# Changing an antibody Fv against a mycobacterial carrier domain

The starting design was an antibody Fv modelled against a largely helical face of a carrier domain-containing protein from Mycobacterium sp. shizuoka-1. All structures and outcomes described here were computed, and none was checked by experiment.

Target, possibly one domain of the protein: MGTVDEKMNAAIRSALRLDSSVDLTTLEYHESPGWDSVGHMALVAALELEFDCMLDTDEILEMNSYARITSIMAGHV

Starting design, numbered sequentially along each chain: VH: EVQLVESGGGLVQPGGSLRLSCAASGFDLFFSIIHWVRQAPGKGLEWVASIIPILDDISYADSVKGRFTISADTSKNTAYLQMNSLRAEDTAVYYCARSGLTLRERWRPYWGQGTLVTVSS VL: DIQMTQSPSSLSASVGDRVTITCRASQSFSNNVAWYQQKPGKAPKLLIYSASTLASGVPSRFSGSRSGTDFTLTISSLQPEDFATYYCQQFRYSPGALLTFGQGTKVEIK

Structure prediction before any mutation:
């Protein structure tokens, strides 16, 4: 079982179809490949499945960068 | 108006193949988790395979790995279970079931009526 | 992987009795547990989801609860139409989706 960051990063790479060469820390909504509206829905689904949680509307809307993903998911450990 | 209709079951000899279909209506299969669950005569429910199309995420029970393939054609809103190298113990009613991915639908599974697969000489 | 150990495998009860069925998960994850009722020749019908939330159209005599890894379905006052087999089911995502069913509990009316 990986760390919280490992679990989160695996969900991000799966949802946005990113291989290991991509530096996740630079990801931004609508700027990174694959992180458009559909990619965002996939990202939310993958995170909710991995963390077995429900993200609220404000969290989903604010989740627009890797730093924001990290901050939001820290509240769901 | 959520509906799942399984088809493609029938009688097949050991070692044979069948392809099951799960035609979905009333929801978008792309934003769903689709499961195949089977029930042998007089036995309990056994999970077989799942697919999450938006994630390209597929999983199988150990008893079917390498023999069964789950897939989805989102343009037809239909999921499939390709069953190869069938064995007598694969005899069961096969159900498809849907779990939603949205917050309000995640825990509201819907089931089809099932299709019977009989594997017998 | 999660195993769901359901008990009892069968029980007999009279109309009006309180009936309790338990599933124990091999590991503690979340409230991602559902309870189903199945009558012969029919697909399973959802009763409870998220461990304790009553599904739409299900009579209020059905309830679900959790204590640690133990999940419980209770029928507060058994009715003749409650003769059926009951299954618990847990969903887990890791890696990929995984459904695990209890072996079932057959409820017979005395």
């Amino acid at each position: 079982m990986g760390t919280v960051d490992e679990k989160m990063n695996a969900a991000i790479r799966s949802a946005l179809r990113l291989d290991s060469s991509v530096d996740l820390t630079t990801l931004e909504y609508h700027e990174s490949p694959g992180w458009d509206s559909v990619g965002h829905m996939a990202l939310v689904a993958a995170l909710e499945l991995e963390f077995d949680c429900m993200l609220d509307t404000d969290e989903i809307l604010e989740m627009n960068s890797y730093a924001r993903i990290t901050s939001i998911m820290a509240g769901h450990v | 108006e959520v509906q799942l209709v399984e088809s493609g079951g029938g009688l097949v000899q050991p070692g044979g193949s069948l392809r099951l279909s799960c035609a979905a209506s009333g929801f978008d299969l792309f934003f769903s988790i689709i499961h195949w669950v089977r029930q042998a005569p007089g036995k309990g429910l056994e999970w077989v395979a799942s697919i999450i199309p938006i994630l390209d995420d597929i999983s199988y029970a150990d008893s079917v790995k390498g023999r069964f393939t789950i897939s989805a054609d989102t343009s037809k809103n239909t999921a499939y279970l390709q069953m190869n190298s069938l064995r007598a113990e694969d005899t069961a009613v096969y159900y498809c079931a849907r779990s939603g991915l949205t917050l309000r639908e995640r825990w509201r599974p819907y089931w089809g009526q099932g299709t019977l697969v009989t594997v017998s000489s | 992987d999660i195993q769901m150990t359901q008990s009892p495998s069968s029980l007999s009860a009279s109309v009006g009795d309180r009936v309790t069925i338990t599933c124990r998960a091999s590991q503690s994850f979340s409230n991602n547990v559902a309870w189903y009722q199945q009558k012969p020749g029919k697909a399973p019908k959802l009763l409870i989801y998220s461990a304790s939330t009553l599904a739409s159209g299900v009579p209020s005599r059905f309830s679900g609860s959790r204590s640690g890894t133990d999940f419980t379905l209770t029928i507060s006052s058994l009715q003749p139409e409650d003769f059926a087999t009951y299954y618990c089911q847990q969903f887990r995502y890791s890696p990929g989706a995984l459904l695990t069913f209890g072996q079932g509990t057959k409820v017979e009316i005395k």

Heavy-chain F31, I54, L55 and L101 covered a hydrophobic patch formed by target A15, M41, A42, A45 and A46. Heavy-chain L103 lay against target E48 and M54, while light-chain F91 and Y93 met target L49. At the edges, heavy-chain D56 formed a salt bridge with target R17, and light-chain S30 hydrogen-bonded to target D52. Each mutant was built from, and compared with, the best design so far, called the working design.

## Heavy-chain I54->A

In CDR-H2, I54->A was strongly disfavored by the calculation. Isoleucine had packed against target M41 and A42, with a backbone hydrogen bond to target R17. The mutant had no reliable pose, probably because a lone methyl group could not cover that surface.

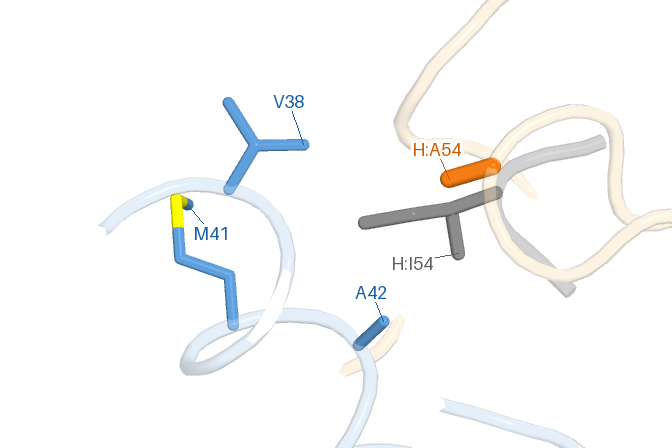
Heavy-chain I54->A on the earlier pose near target V38, M41 and A42, with the old side chain gray, the new one orange and target residues blue. Each close-up shows one of several predicted models, with close polar atoms joined by dashes; the text follows the consensus of the predictions, so the two can differ.

## Heavy-chain L55->Q

Predicted affinity decreased sharply with the neighboring change, L55->Q. Leucine had rested on target A15, A42 and A46, and the mutant could not be placed with confidence. Alanine side chains offer no hydrogen-bonding partners, so an amide was probably a poor match.

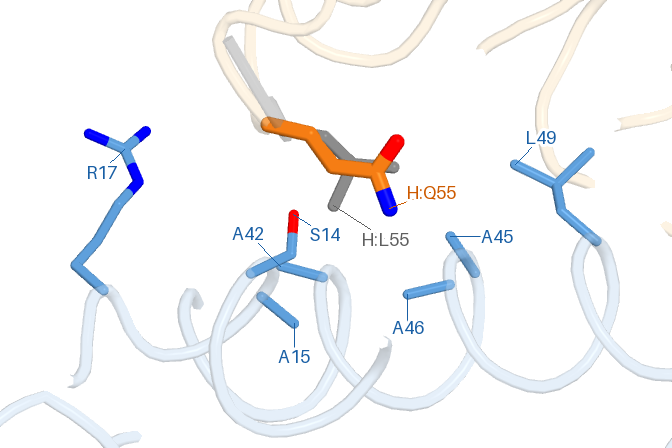
Heavy-chain L55->Q on the earlier pose near target A15, A42 and A46.

## Light-chain F29->L

The CDR-L1 change F29->L scored level with the working design and was not kept. Neither residue touched the target consistently. Elsewhere, light-chain P95 gained contact with target A10 and S14, while light-chain S30 lost its hydrogen bond to target D52.

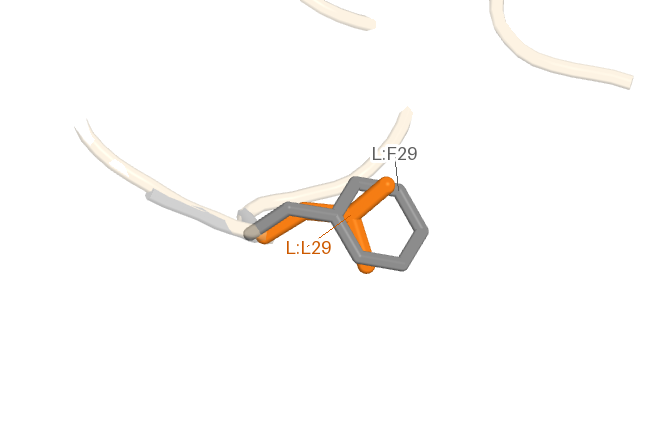
Light-chain F29->L on the new pose, with no target residue close enough to show.

## Heavy-chain I52->N and L55->F

Together, I52->N and L55->F in CDR-H2 were predicted to destabilize the complex severely. I52 had only grazed target L49, whereas L55 had covered three target alanines. No dependable pose emerged. A rigid ring may have fitted poorly there, although the asparagine could also have contributed.

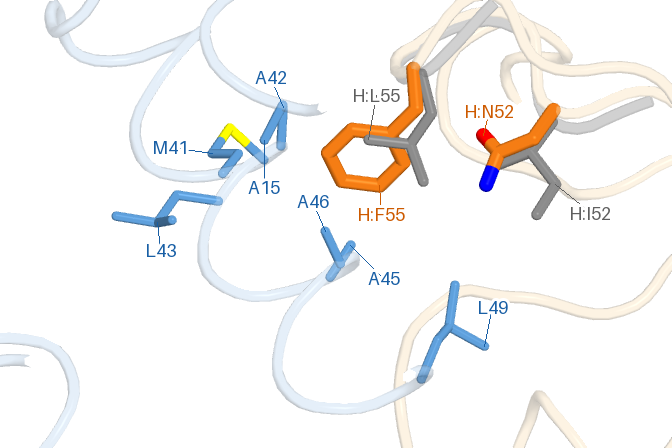
Heavy-chain I52->N and L55->F on the earlier pose near target A15, A42, A46 and L49.

## Light-chain F91->L

The CDR-L3 mutant F91->L scored below the working design. Phenylalanine had packed against target L49, and with leucine the pose became uncertain. Hydrophobicity alone seemed insufficient, suggesting that the ring's reach mattered.

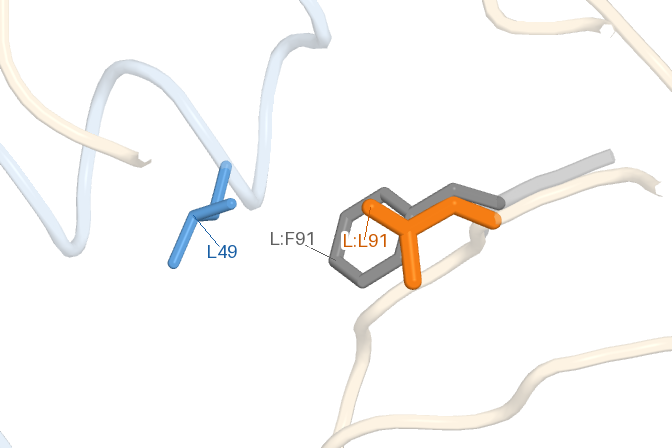
Light-chain F91->L beside target L49.

## Heavy-chain F31->L and light-chain S30->T

Pairing heavy-chain F31->L in CDR-H1 with light-chain S30->T in CDR-L1 left predicted affinity essentially unchanged. Leucine preserved the packing against target M41, and threonine still touched target D52 but lacked serine's hydrogen bond. Neither change was retained.

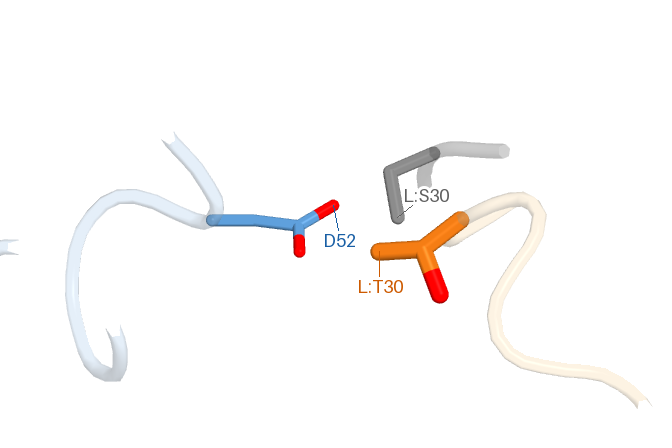
Light-chain S30->T beside target D52.

## Heavy-chain T102->L

In CDR-H3, T102->L was favored by the calculation. Threonine had made no persistent contact, but leucine reached target V44, A45 and E48. Heavy-chain L103 also gained a backbone hydrogen bond to target E48, although light-chain S30 stopped packing against target D52. The longer nonpolar side chain probably covered more of the helix, and this mutant became the working design.

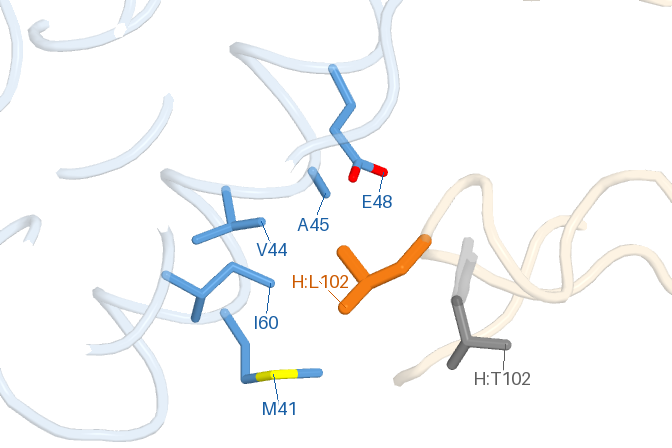
Heavy-chain T102->L near target V44, A45 and E48.

## Heavy-chain L102->T and W107->R

Predicted affinity decreased when the reversion L102->T was combined with W107->R, also in CDR-H3. Threonine retained target A45 and E48 but lost V44, and arginine gave up tryptophan's marginal contact with target M54.

Heavy-chain R104 gained a salt bridge to target E48, but heavy-chain D56 lost its own, and L103 lost its backbone hydrogen bond and its packing on target M54. The outcome agreed with a preference for leucine at 102, though the arginine's share was unknown.

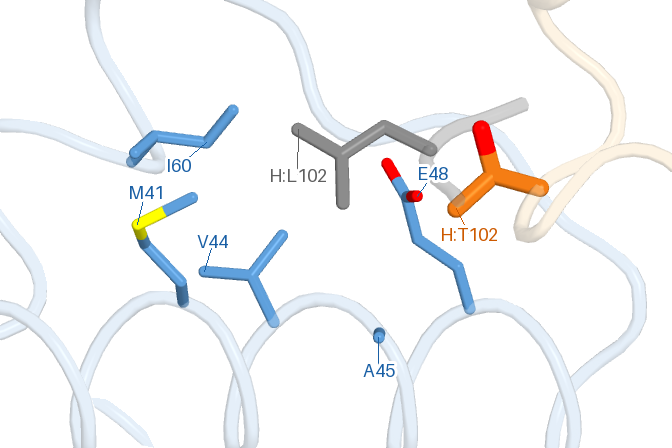
Heavy-chain L102->T near target V44, A45 and E48.

## Heavy-chain I54->K

The I54->K mutant scored far below the working design. Isoleucine's packing on target M41 and A42 gave way to an unresolved pose. Since both a small residue and a long charged one had fared badly, this site appeared to need nonpolar bulk.

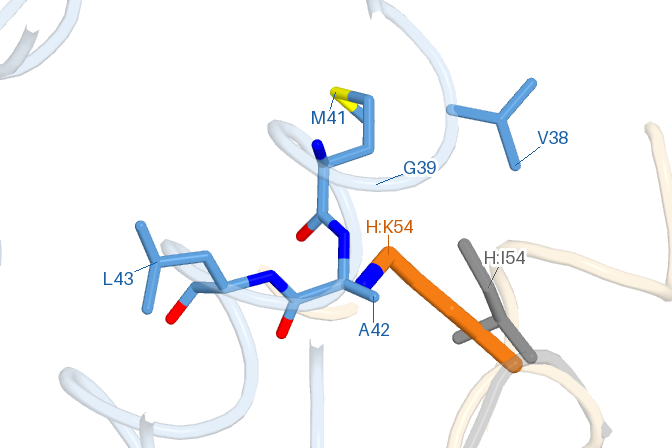
Heavy-chain I54->K on the earlier pose near target V38, M41 and A42.

## Heavy-chain L101->E

The CDR-H3 change L101->E was predicted to destabilize the complex. Leucine had covered target A45, but glutamate made no lasting contact, plausibly because burying a carboxylate there would be costly. The pose shifted: heavy-chain L102 traded target V44 for L49, and heavy-chain L103 moved onto target M41 and V44. The salt bridge to target R17 and the backbone hydrogen bond to target E48 disappeared.

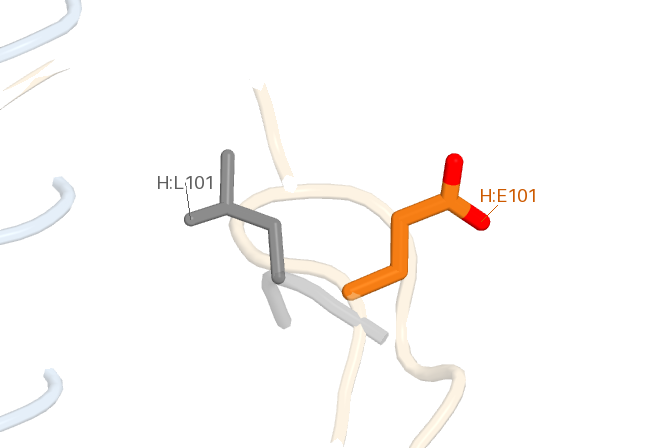
Heavy-chain L101->E on the new pose, with no target residue within drawing range.

## Heavy-chain L55->F and R104->W

The calculation strongly disfavored L55->F combined with R104->W in CDR-H3. Heavy-chain L55 had covered the target's alanines, and R104 had hydrogen-bonded to the backbone of the target's own L55. The mutant yielded no credible pose. Both mutants carrying this phenylalanine had now done poorly, which cast suspicion on it, but neither isolated it.

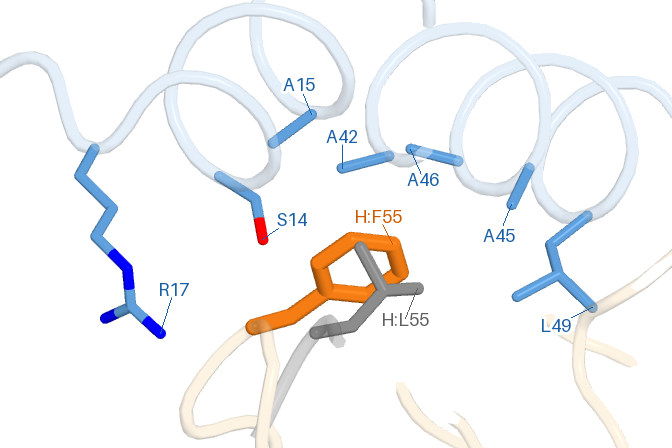
Heavy-chain L55->F near target A15, A42 and A46.

## Heavy-chain D56->N and L103->R

With D56->N in CDR-H2 and L103->R in CDR-H3, predicted affinity stayed about the same. Asparagine lost the salt bridge to target R17. Arginine formed one with target D52 while keeping leucine's backbone hydrogen bond to target E48 and its packing on M54. The gain and loss may have cancelled, and the pair was set aside.

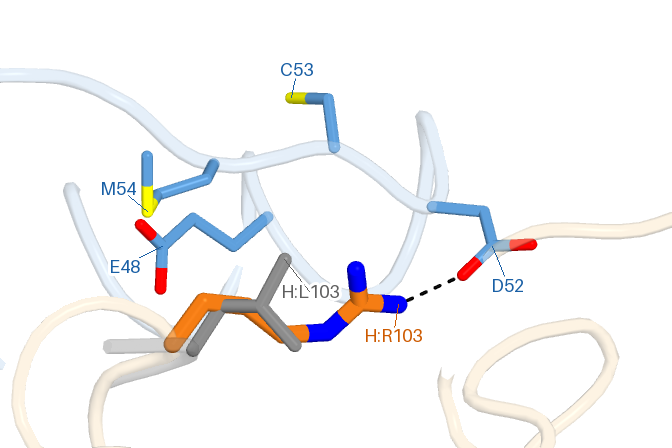
Heavy-chain L103->R near target E48, D52 and M54.

## Heavy-chain D56->E and L102->Y

The mutant carrying D56->E and L102->Y scored below the working design. Glutamate preserved the salt bridge to target R17 and added packing there. Tyrosine touched target M41 and V44 but lost leucine's contacts with A45 and E48. A poorer fit of the ring was a plausible cause, though the changes were not separated.

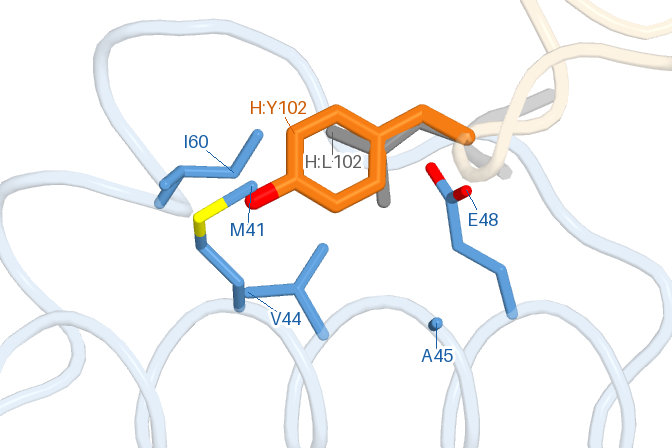
Heavy-chain L102->Y near target M41, V44, A45 and E48.

## Heavy-chain L101->T

L101->T caused a large decrease in predicted affinity. Leucine had packed against target A45, whereas the threonine mutant could not be positioned reliably. Taken with the glutamate result, this suggested a need for a sizeable nonpolar side chain, even though leucine's contact looked modest.

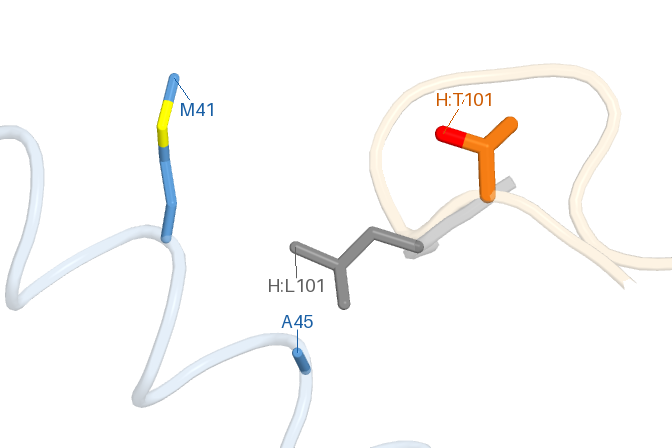
Heavy-chain L101->T near target M41 and A45.

## Heavy-chain F30->T and light-chain F91->L

Heavy-chain F30->T in CDR-H1, together with light-chain F91->L, was disfavored by the calculation. Threonine lost a glancing contact with target V38, and leucine did not maintain the packing on target L49. Because F91->L alone had already scored lower, it may have accounted for the decline.

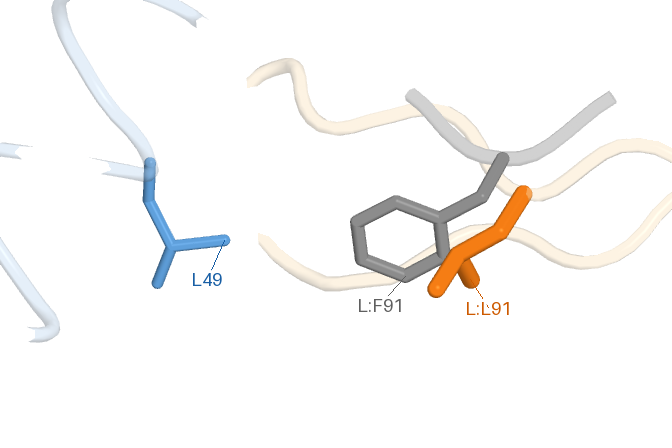
Light-chain F91->L next to target L49.

## Heavy-chain L55->M

Predicted affinity decreased with L55->M. Methionine kept target A46 and reached L49, but left A15 and A42. It preserved a pose where glutamine had not, which suggested that nonpolar character helped, while leucine's branched shape suited the alanines better.

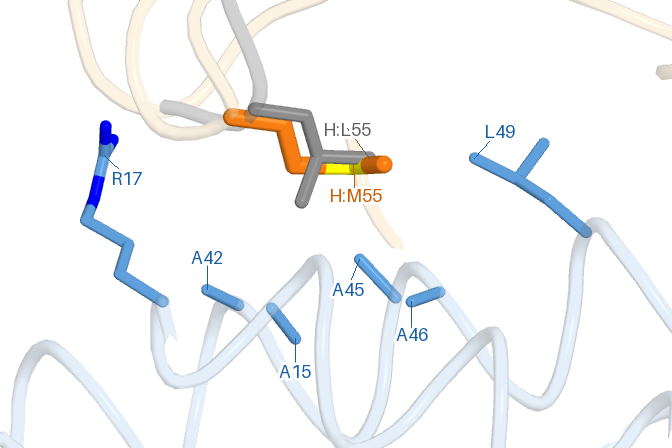
Heavy-chain L55->M near target A15, A42, A46 and L49.

## Heavy-chain L103->K and light-chain F29->I

Heavy-chain L103->K with light-chain F29->I was predicted to stabilize the complex. Lysine kept the backbone hydrogen bond to target E48 and the packing on M54, and added contact with C53 and a salt bridge to D52. Light-chain position 29 remained without steady target contact. Charge pairing, also seen with arginine at 103, was a plausible explanation, but neither change was tested alone. Both entered the working design.

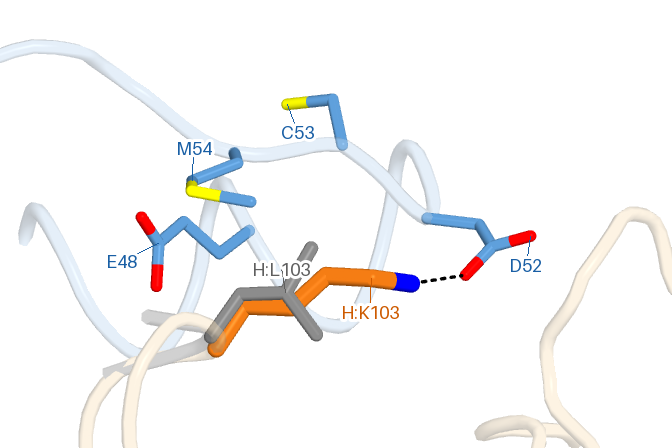
Heavy-chain L103->K near target E48, D52, C53 and M54.

## Light-chain P95->S

The CDR-L3 mutant P95->S scored above the working design and replaced it. Neither proline nor serine held a steady contact with the target, so the contacts did not explain the gain.

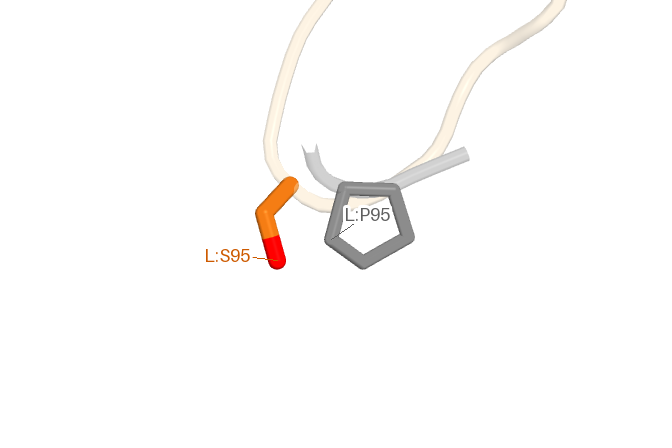
Light-chain P95->S, with no target residue near enough to appear.

## The resulting design

The best design carried heavy-chain T102->L and L103->K with light-chain F29->I and P95->S. It scored far above the start, and its interface was predicted with confidence.

Final design: VH: EVQLVESGGGLVQPGGSLRLSCAASGFDLFFSIIHWVRQAPGKGLEWVASIIPILDDISYADSVKGRFTISADTSKNTAYLQMNSLRAEDTAVYYCARSGLLKRERWRPYWGQGTLVTVSS VL: DIQMTQSPSSLSASVGDRVTITCRASQSISNNVAWYQQKPGKAPKLLIYSASTLASGVPSRFSGSRSGTDFTLTISSLQPEDFATYYCQQFRYSSGALLTFGQGTKVEIK

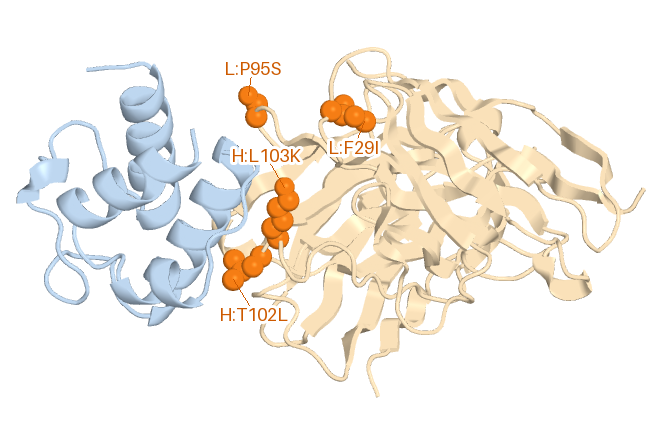
The final complex, with the target pale blue, the binder pale orange and side chains that differ from the start as orange spheres.

## What the predictions favored for this target

The predictions favored aliphatic side chains across the target's helical patch: heavy-chain I54 on target V38, M41 and A42, heavy-chain L55 on target A15, A42 and A46, and heavy-chain L101 on target A45. Heavy-chain L102 extended this cover across target M41, V44, A45 and E48. Target L49 was better served by phenylalanine than leucine at light-chain 91, with light-chain Y93 alongside. Heavy-chain 31 appeared to accept either phenylalanine or leucine against target M41.

At the rim, a long, positively charged residue at heavy-chain 103 appeared to suit target D52 while still packing on target M54. Light-chain N32 also hydrogen-bonded to target D52 in the final model. The salt bridge from heavy-chain D56 to target R17 was absent there, so it seemed dispensable.

The changes to avoid were small, polar or charged replacements in the hydrophobic center at heavy-chain 54, 55 and 101, along with methionine at 55. Aromatic residues at heavy-chain 55 and 102 also looked unfavorable, although they were tried only alongside other changes.